# Antibody Fv variants against a glutaredoxin domain-containing protein

The binder covered a largely charged surface of its target, a glutaredoxin domain-containing protein from the Terrabacteria group. A loop tryptophan and a nearby helical proline and isoleucine formed a nonpolar patch, bordered by arginines, aspartates and a lysine. All structures described here were computed models, and all outcomes were predictions drawn from them rather than measurements.

Target sequence: MTQDRGASLGLSEGIIIYGTDWCPDCIRARRFLDRNKVAYTWIDTDKDRLAEAFVRHSNNGKRIVPTILFPDGTILAEPSDQALAEKLELPE

Starting Fv: VH: EVQLVQSGAEVKKPGASVKVSCKASGYTFTNYMIHWVRQAPGQGLEWIGGILASEDEPFYRRKFQGRVTMTADTSTSTVYMELSSLRSEDTAVYYCARALSKSSPAFGYWGQGTLVTVSS VL: DVQVTQSPSSLSASVGDRVTITCRSSQSDNGYVPSLLLSWYLHKPGKAPQLLIYEASNRASGVPDRFSGSGSGTDFTLTISSLQPEDFATYYCQQLDDDTYTFGQGTKVEIK

Backbone model:
Amino acid sequence: MTQDRGASLGLSEGIIIYGTDWCPDCIRARRFLDRNKVAYTWIDTDKDRLAEAFVRHSNNGKRIVPTILFPDGTILAEPSDQALAEKLELPE
Amino acid sequence: EVQLVQSGAEVKKPGASVKVSCKASGYTFTNYMIHWVRQAPGQGLEWIGGILASEDEPFYRRKFQGRVTMTADTSTSTVYMELSSLRSEDTAVYYCARALSKSSPAFGYWGQGTLVTVSS
Amino acid sequence: DVQVTQSPSSLSASVGDRVTITCRSSQSDNGYVPSLLLSWYLHKPGKAPQLLIYEASNRASGVPDRFSGSGSGTDFTLTISSLQPEDFATYYCQQLDDDTYTFGQGTKVEIK
């Protein structure tokens, strides 16, 4: 039930970043969004078994972080700053 | 081959500062944090903090907050750790370290160590 | 922060012995248990530490098969199945919780 709701969560909520505090790509992505004043919800997959399962489900069984869920239901895994800028239609 | 090469031994008086360098090679410097770990004589390993060079973003263990400064120079692929207001108990071997991989935070790569001696 | 306690603090063993070292992590201040981010290191005087085990049970590259890690939750074990002369060293476990790395106090293994 909750995994079927991943796209629904994206449609009804803002941006969600699934990741870990020690991951450089997660730090970079959060810093990029903060710099551009883009709001998001942070979910630490080291502390949330269901979130880790969602990440694995979204990435063919692999734990790939950051995994970012957007309001339109799309998911980006390990996006570059440029990929984030393009998705969010930000000047870069 | 990933390598971390540290600056040489230092002898300091109490109250001084020391700045130890760690030059990285064999990987994309900006993709990984560099961490600092020390071992005082007769003591165990102690994590001090780390820095992600691409964001110039240090993370310090609470114990060292206010006395430690970590910086990175991406043009030379070098991290620096500066410890101020030195005390005799800061005498230790200081190591830099990097995570094994992007998917494992365990310290897989280590510098050779830098002995810092603080004595009157 | 998580507290990490190793047992024993030291031991003496003969070549060929099976050696077991335990590591216990406290729960974090927010009440959940950090579990998979536990690693083991070997450290000899005058040398850099060497990673042996990551994520509790995965042997790092080049580490001999006699080293194994096990455990979950707050209780973890490093086992050396047949101690060799080069294995006398101090062994450390390390727990990562949030962005904080905590080492155990170390276990010194001395060869008789």

Residues were numbered sequentially along each chain. Each round was built on and compared with the reference, the best design up to that point.

## Round 1: CDR-H3 and CDR-L1

Heavy-chain P105T was combined with light-chain N30D and Y32W. The proline had rested against target W22, while the tyrosine lay against target K47 and the asparagine grazed it. The variant ranked far lower. It could not be placed reliably on the target, and no single mutation could be blamed.

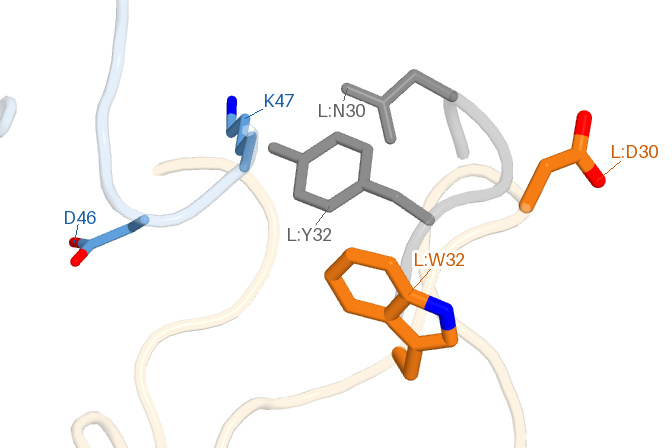
Light-chain Y32W and N30D overlaid on the reference pose, with old side chains gray, new ones orange, and target D46 and K47 blue. Each close-up shows one of several predicted models, with close polar atoms joined by dashes; a bond that most other predictions lack is treated as absent in the text.

## Round 2: CDR-H3 and CDR-L1

Heavy-chain S103K replaced a serine that brushed target W22 and R63, while heavy-chain P105E and light-chain Y32V replaced residues lying against target W22 and K47, respectively. The set was predicted to be severely damaging. No dependable binding orientation emerged. A lysine near an arginine, or a carboxylate against an indole ring, may have been unfavorable.

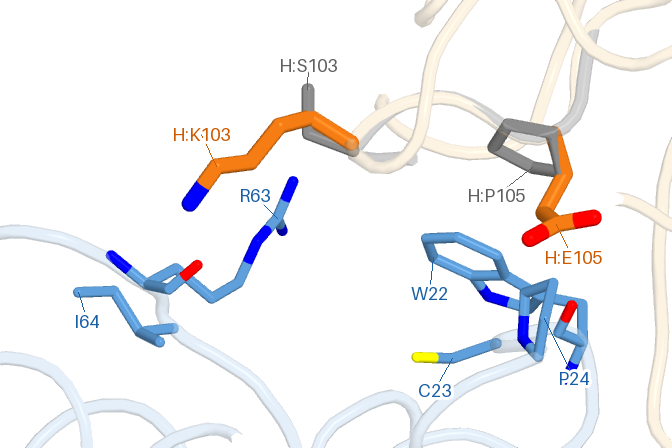
Heavy-chain P105E and S103K overlaid on the reference pose, with target W22, P24 and R63.

## Round 3: CDR-H2, CDR-H3 and CDR-L3

Heavy-chain L52W and P105A altered the leucine against target P24 and I27 and the proline against target W22. Light-chain D98Y removed an aspartate that paired with target K47 but sat near the like-charged D21 and D44. The variant was inferior by the score. Its placement was uncertain, so crowding by the new aromatic rings could not be distinguished from loss of the old contacts.

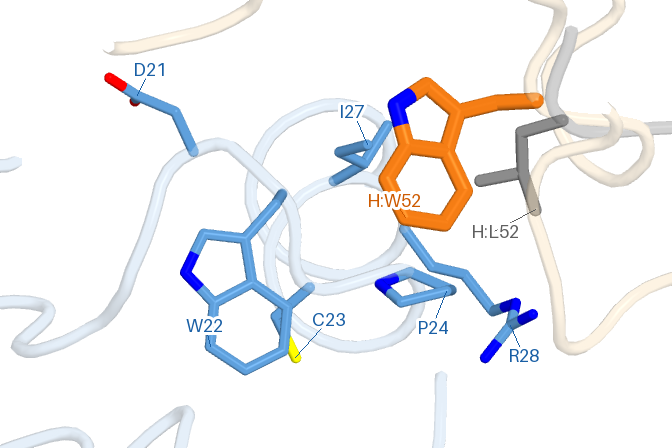
Heavy-chain L52W overlaid on the reference pose, with target W22, P24, I27 and R28.

## Round 4: CDR-H3

Heavy-chain S103N alone enlarged the serine that lightly touched target W22 and R63. The ranking was essentially unchanged, and the starting design remained the reference. The asparagine only skimmed those residues and target V65, apparently too loosely to matter, although heavy-chain K102 gained packing against target D25.

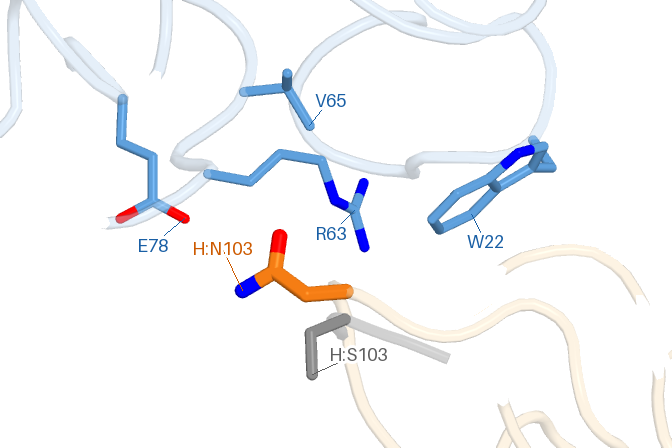
Heavy-chain S103N with target W22, R63, V65 and E78.

## Round 5: CDR-H1 and CDR-H3

Heavy-chain N31D, S103N and S104T changed residues with only glancing target contacts: the first with P24 and R28, the second with W22 and R63, and the third with W22. The combination was predicted to stabilize the complex and became the reference.

Heavy-chain D31 formed a salt bridge with target R28. Heavy-chain N103 hydrogen-bonded to target R63, E78 and the V65 backbone, while the threonine still only grazed target W22. Since S103N alone had been neutral, the gain probably required at least one of its companions.

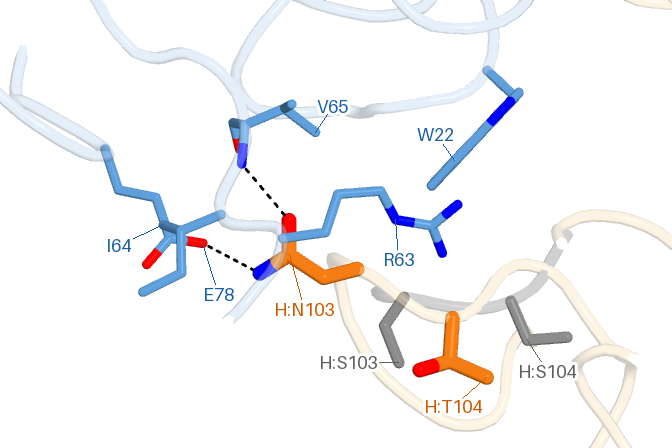
Heavy-chain S103N and S104T with target W22, R63, V65 and E78.

## Round 6: CDR-L3

Light-chain L96K put a charge where leucine had contacted target W22. The mutation was predicted to be tolerated, without clear benefit, and was not kept. Lysine preserved that packing and formed a salt bridge with target D21, and heavy-chain K102 no longer sat close to target R28. The cost of desolvating the new charge may have offset these gains.

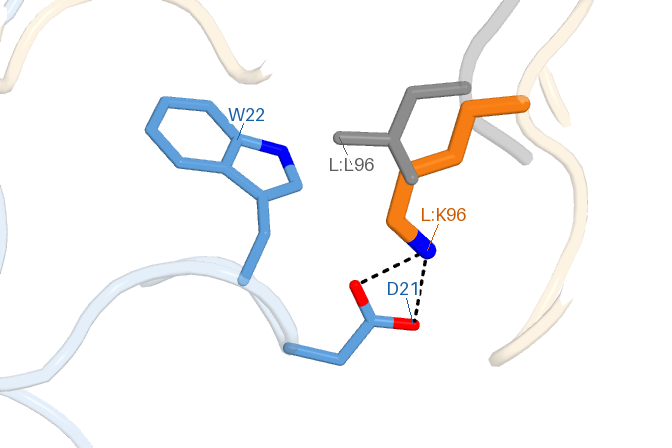
Light-chain L96K with target D21 and W22.

## Round 7: CDR-H3

Heavy-chain P105A, now on its own, removed the ring that lay against target W22. It was predicted to destabilize the complex greatly, and no reliable binding mode was found. Because alanine adds neither bulk nor charge, the loss pointed to the proline itself, probably its packing, its restraint of the loop backbone, or both.

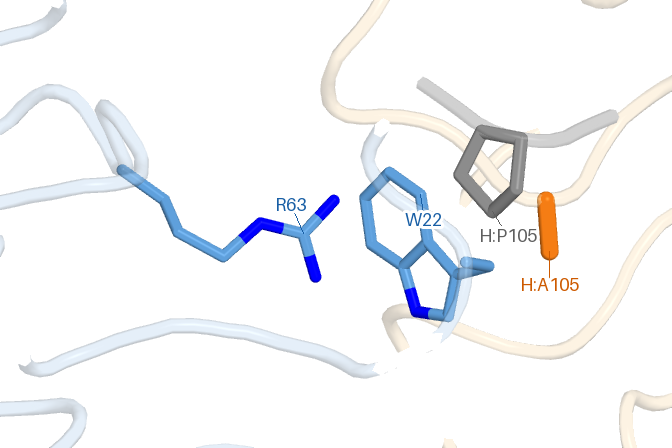
Heavy-chain P105A overlaid on the reference pose, with target W22 and R63.

## Round 8: CDR-H2, CDR-L2 and CDR-L3

Heavy-chain E57D and light-chain D98G changed the salt-bridge partners of target R31 and K47. Light-chain E55I replaced a glutamate that had initially paired with target R63 but now lacked a steady contact. The variant ranked about level with the reference and was not retained.

The Fv adopted a different pose, with the new aspartate bridging to target R56 and R63, the isoleucine against target G73, and the glycine skimming target L50, A53, F54 and H57. The tie therefore said little about whether the original salt bridges were dispensable.

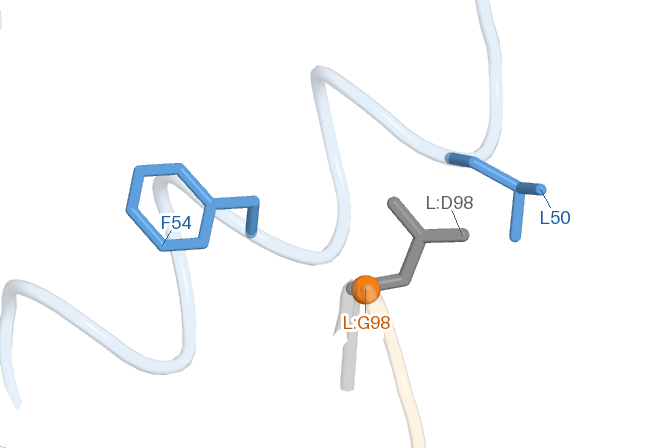
Light-chain D98G with target L50 and F54, the reference binder overlaid on the variant's pose.

## Round 9: CDR-H3 and CDR-L1

Heavy-chain P105I exchanged the proline on target W22. It came with light-chain V33L, at a position grazing target D46, and light-chain L36Y, at one grazing target E52, R56 and R63. By the score, the result was far inferior. The model gave no trustworthy placement. Hydrophobic bulk may be no substitute for proline, though the light-chain mutations could also have contributed.

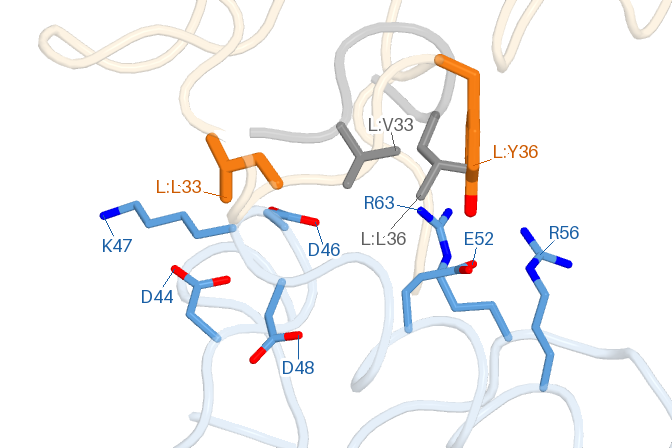
Light-chain V33L and L36Y overlaid on the reference pose, with target D46, E52, R56 and R63.

## Round 10: CDR-L1, CDR-L2 and CDR-L3

Light-chain V33D, E55Y and D98L replaced a valine that brushed target D46, a glutamate without a steady partner, and the aspartate paired with target K47. The variant ranked far lower, and its orientation was unresolved. Repulsion between the new aspartate and target D46 was one plausible cause, and removal of the salt bridge another.

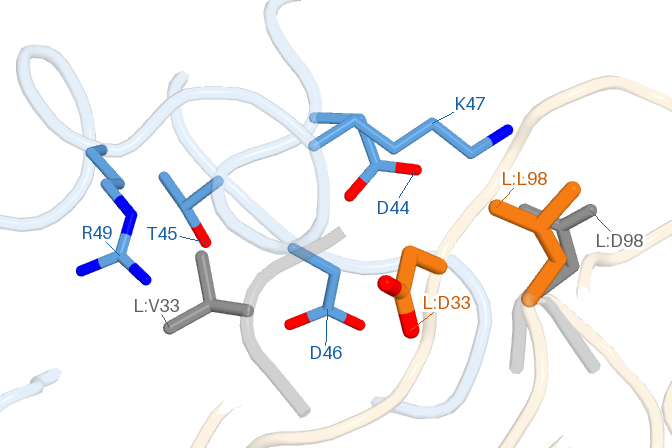
Light-chain D98L and V33D overlaid on the reference pose, with target D44, D46 and K47.

## Round 11: CDR-H2

Heavy-chain P58A changed a proline that made no consistent contact with the target. The mutation was predicted to be advantageous and was carried forward. Alanine made no steady contact either, and heavy-chain E55 lost a salt bridge with target R31, so the contacts did not explain the gain.

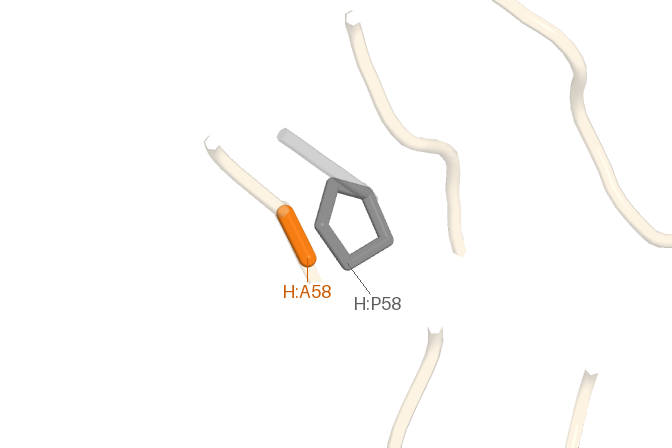
Heavy-chain P58A, with no target residue near enough to be drawn.

## Round 12: CDR-H2 and CDR-L1

Heavy-chain D56G and A58T, both at positions without steady target contacts, accompanied light-chain Y32P, where tyrosine had lain across target D46, K47 and R49. This design ranked lower. The proline contacted target K47 and D48 instead. Loss of the broad aromatic surface may have mattered, but effects on the heavy-chain loop could not be excluded.

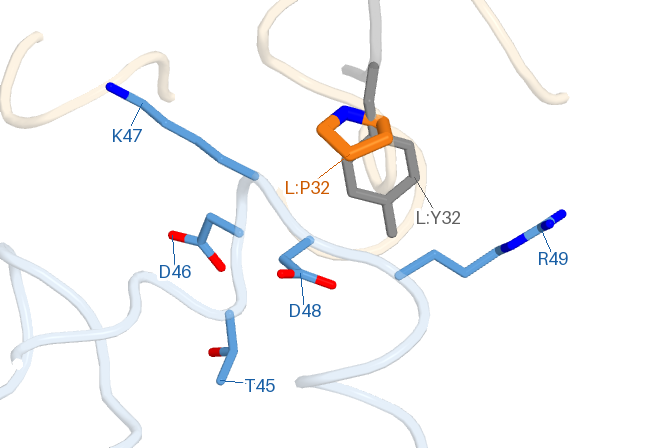
Light-chain Y32P with target D46, K47, D48 and R49.

## Round 13: CDR-H3, CDR-L1 and CDR-L3

Heavy-chain N103H replaced an asparagine whose backbone hydrogen-bonded to target R63. Light-chain N30P replaced one bonded to the backbone of target K47, and light-chain D99F an aspartate that just reached target D21. The variant was superior by the score and became the reference.

The histidine fitted against target I64, V65 and E78, hydrogen-bonding to the last. The phenylalanine covered target D21, W22 and I27, putting a ring on the nonpolar patch in place of a charge near another acid. The light-chain P30 backbone bonded to target R49, and light-chain G31 gained main-chain hydrogen bonds with target D48 and R49. Each change could have helped, but none was tested alone.

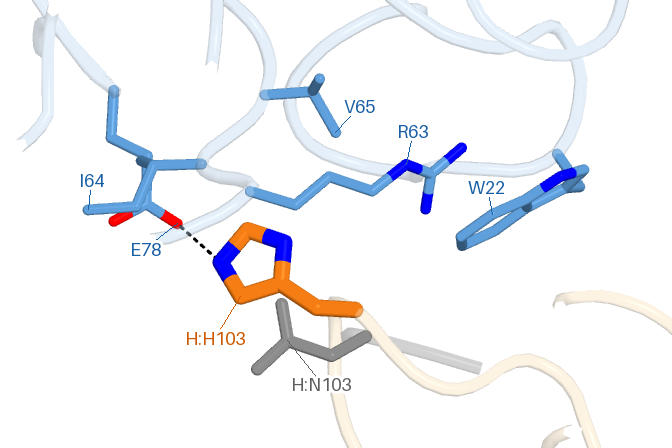
Heavy-chain N103H with target R63, I64, V65 and E78.

## Round 14: CDR-H2

Heavy-chain F59D substituted a carboxylate for the ring resting on target I27. It was predicted to be highly damaging. The Fv moved to another pose, in which the aspartate paired with target R56. Nonpolar cover for target I27 therefore seemed important to the original arrangement.

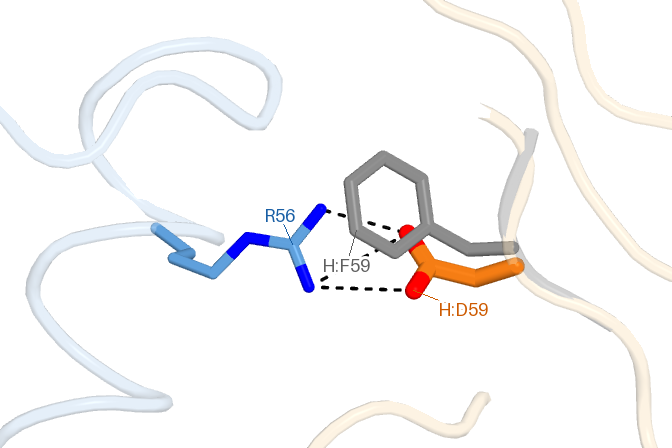
Heavy-chain F59D with target R56, the reference binder overlaid on the variant's pose.

## Round 15: CDR-H2, CDR-L1 and CDR-L3

Heavy-chain L52Y was joined by light-chain Y32N and F99V. On the target, the leucine had covered P24 and I27, the tyrosine D46 and K47, and the phenylalanine D21, W22 and I27. Together the mutations were predicted to destabilize the complex strongly. No credible pose was obtained, perhaps because enlarging one packing residue while shrinking the others spoiled the fit.

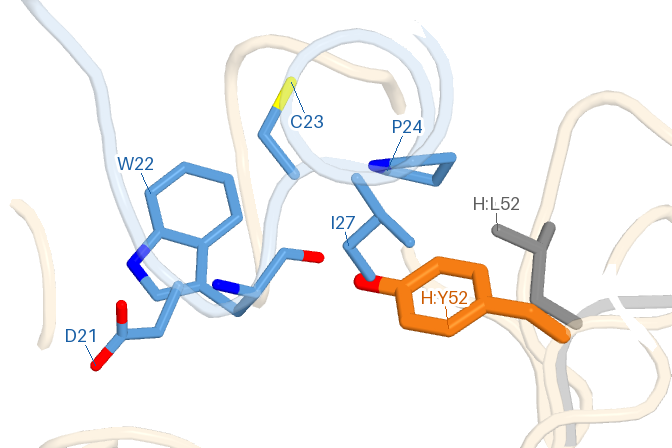
Heavy-chain L52Y overlaid on the reference pose, with target W22, P24 and I27.

## Round 16: CDR-H1, CDR-H3 and CDR-L1

Heavy-chain Y32I and T104W changed residues that skimmed target P24 and W22, respectively. Light-chain V33K replaced a valine that lay against target R49 and shared a main-chain hydrogen bond with target D46. The design ranked far lower.

The new heavy-chain residues remained marginal contacts, and the lysine merely grazed target D46. Heavy-chain H103 lost its packing with target I64 and its hydrogen bond to E78, although heavy-chain K102 gained contact with target P24. Lysine may have been repelled by target R49, and tryptophan may have disturbed CDR-H3.

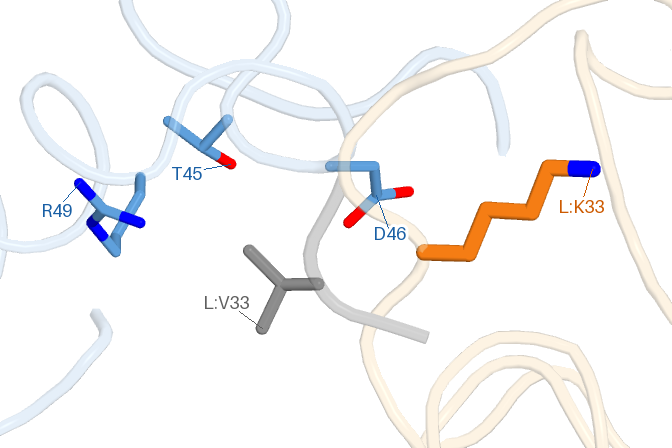
Light-chain V33K with target T45, D46 and R49.

## Round 17: CDR-H1, CDR-H2 and CDR-L1

Heavy-chain D31T changed an aspartate that by now only brushed target P24. Heavy-chain L52H replaced the leucine on target P24 and I27, and light-chain L37F the one on target W22 and D46. The variant was far inferior by the score and had no well-defined pose. Flat, rigid rings may have fitted poorly in spaces that suited leucine.

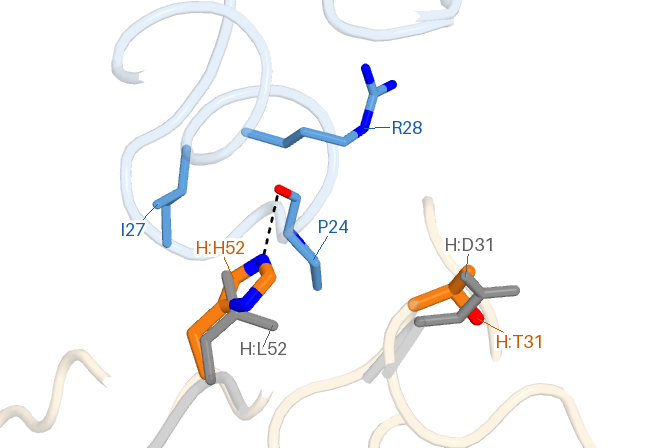
Heavy-chain L52H and D31T with target P24, I27 and R28.

## Round 18: CDR-H3

Heavy-chain P105F alone placed an aromatic side chain where proline had met target W22. The mutation was predicted to be severely damaging, and the Fv could not be positioned with confidence. As both alanine and phenylalanine had fared badly in isolation, proline's compact shape or backbone constraint probably mattered more than hydrophobicity.

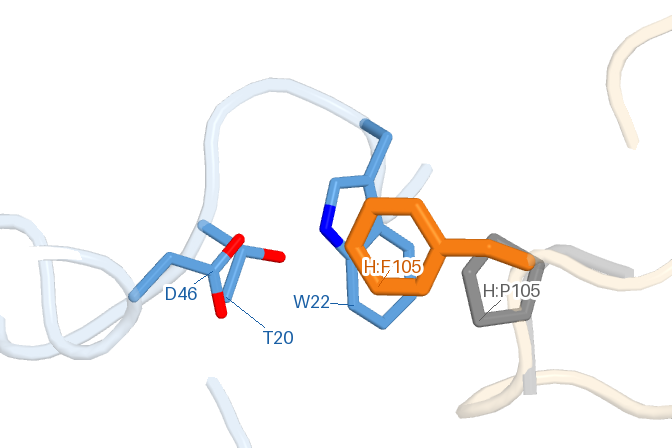
Heavy-chain P105F overlaid on the reference pose, with target T20, W22 and D46.

## Final design and target preferences

The best design came from round 13. It carried heavy-chain N31D, P58A, S103H (by way of asparagine) and S104T, with light-chain N30P and D99F. It ranked far higher than the start, and its interface was predicted with confidence.

Final Fv: VH: EVQLVQSGAEVKKPGASVKVSCKASGYTFTDYMIHWVRQAPGQGLEWIGGILASEDEAFYRRKFQGRVTMTADTSTSTVYMELSSLRSEDTAVYYCARALSKHTPAFGYWGQGTLVTVSS VL: DVQVTQSPSSLSASVGDRVTITCRSSQSDPGYVPSLLLSWYLHKPGKAPQLLIYEASNRASGVPDRFSGSGSGTDFTLTISSLQPEDFATYYCQQLDDFTYTFGQGTKVEIK

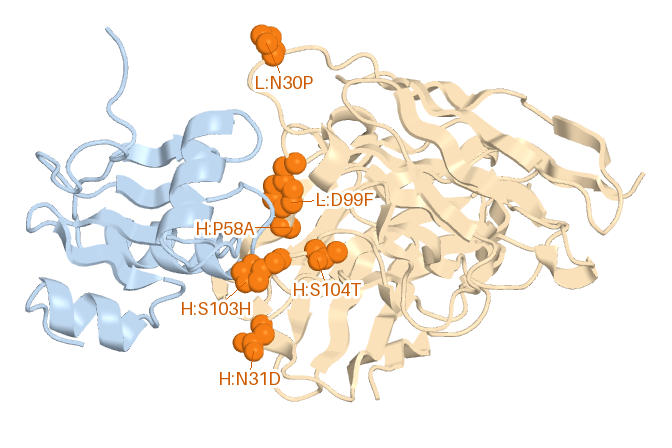
The final complex, with the target pale blue, the binder pale orange, and side chains that differ from the start as orange spheres.

The predictions favored closely fitted nonpolar cover for target W22, P24 and I27. Single mutations gave the firmest support to proline at heavy-chain 105 and to phenylalanine over an acid at heavy-chain 59. Heavy-chain L52 and light-chain L37, L96 and F99 completed this cover, with lysine tolerated at light-chain 96.

Around the patch, the favored design matched charges: heavy-chain E55, E57 and K102 paired with target R35, R31 and D25, respectively, and light-chain D98 with target K47. Histidine at heavy-chain 103 offered both packing and a hydrogen bond near target E78. Light-chain P30, G31, Y32 and V33 met target D46 to R49 through backbone hydrogen bonds and uncharged side chains. Heavy-chain 58 favored alanine over proline without steadily contacting the target.

The predictions most clearly disfavored replacing heavy-chain P105 or putting an acid against target I27. On the weaker evidence of combined mutations, they also disfavored aromatic rings at heavy-chain 52, either charge at light-chain 33, and loss of the tyrosine at light-chain 32.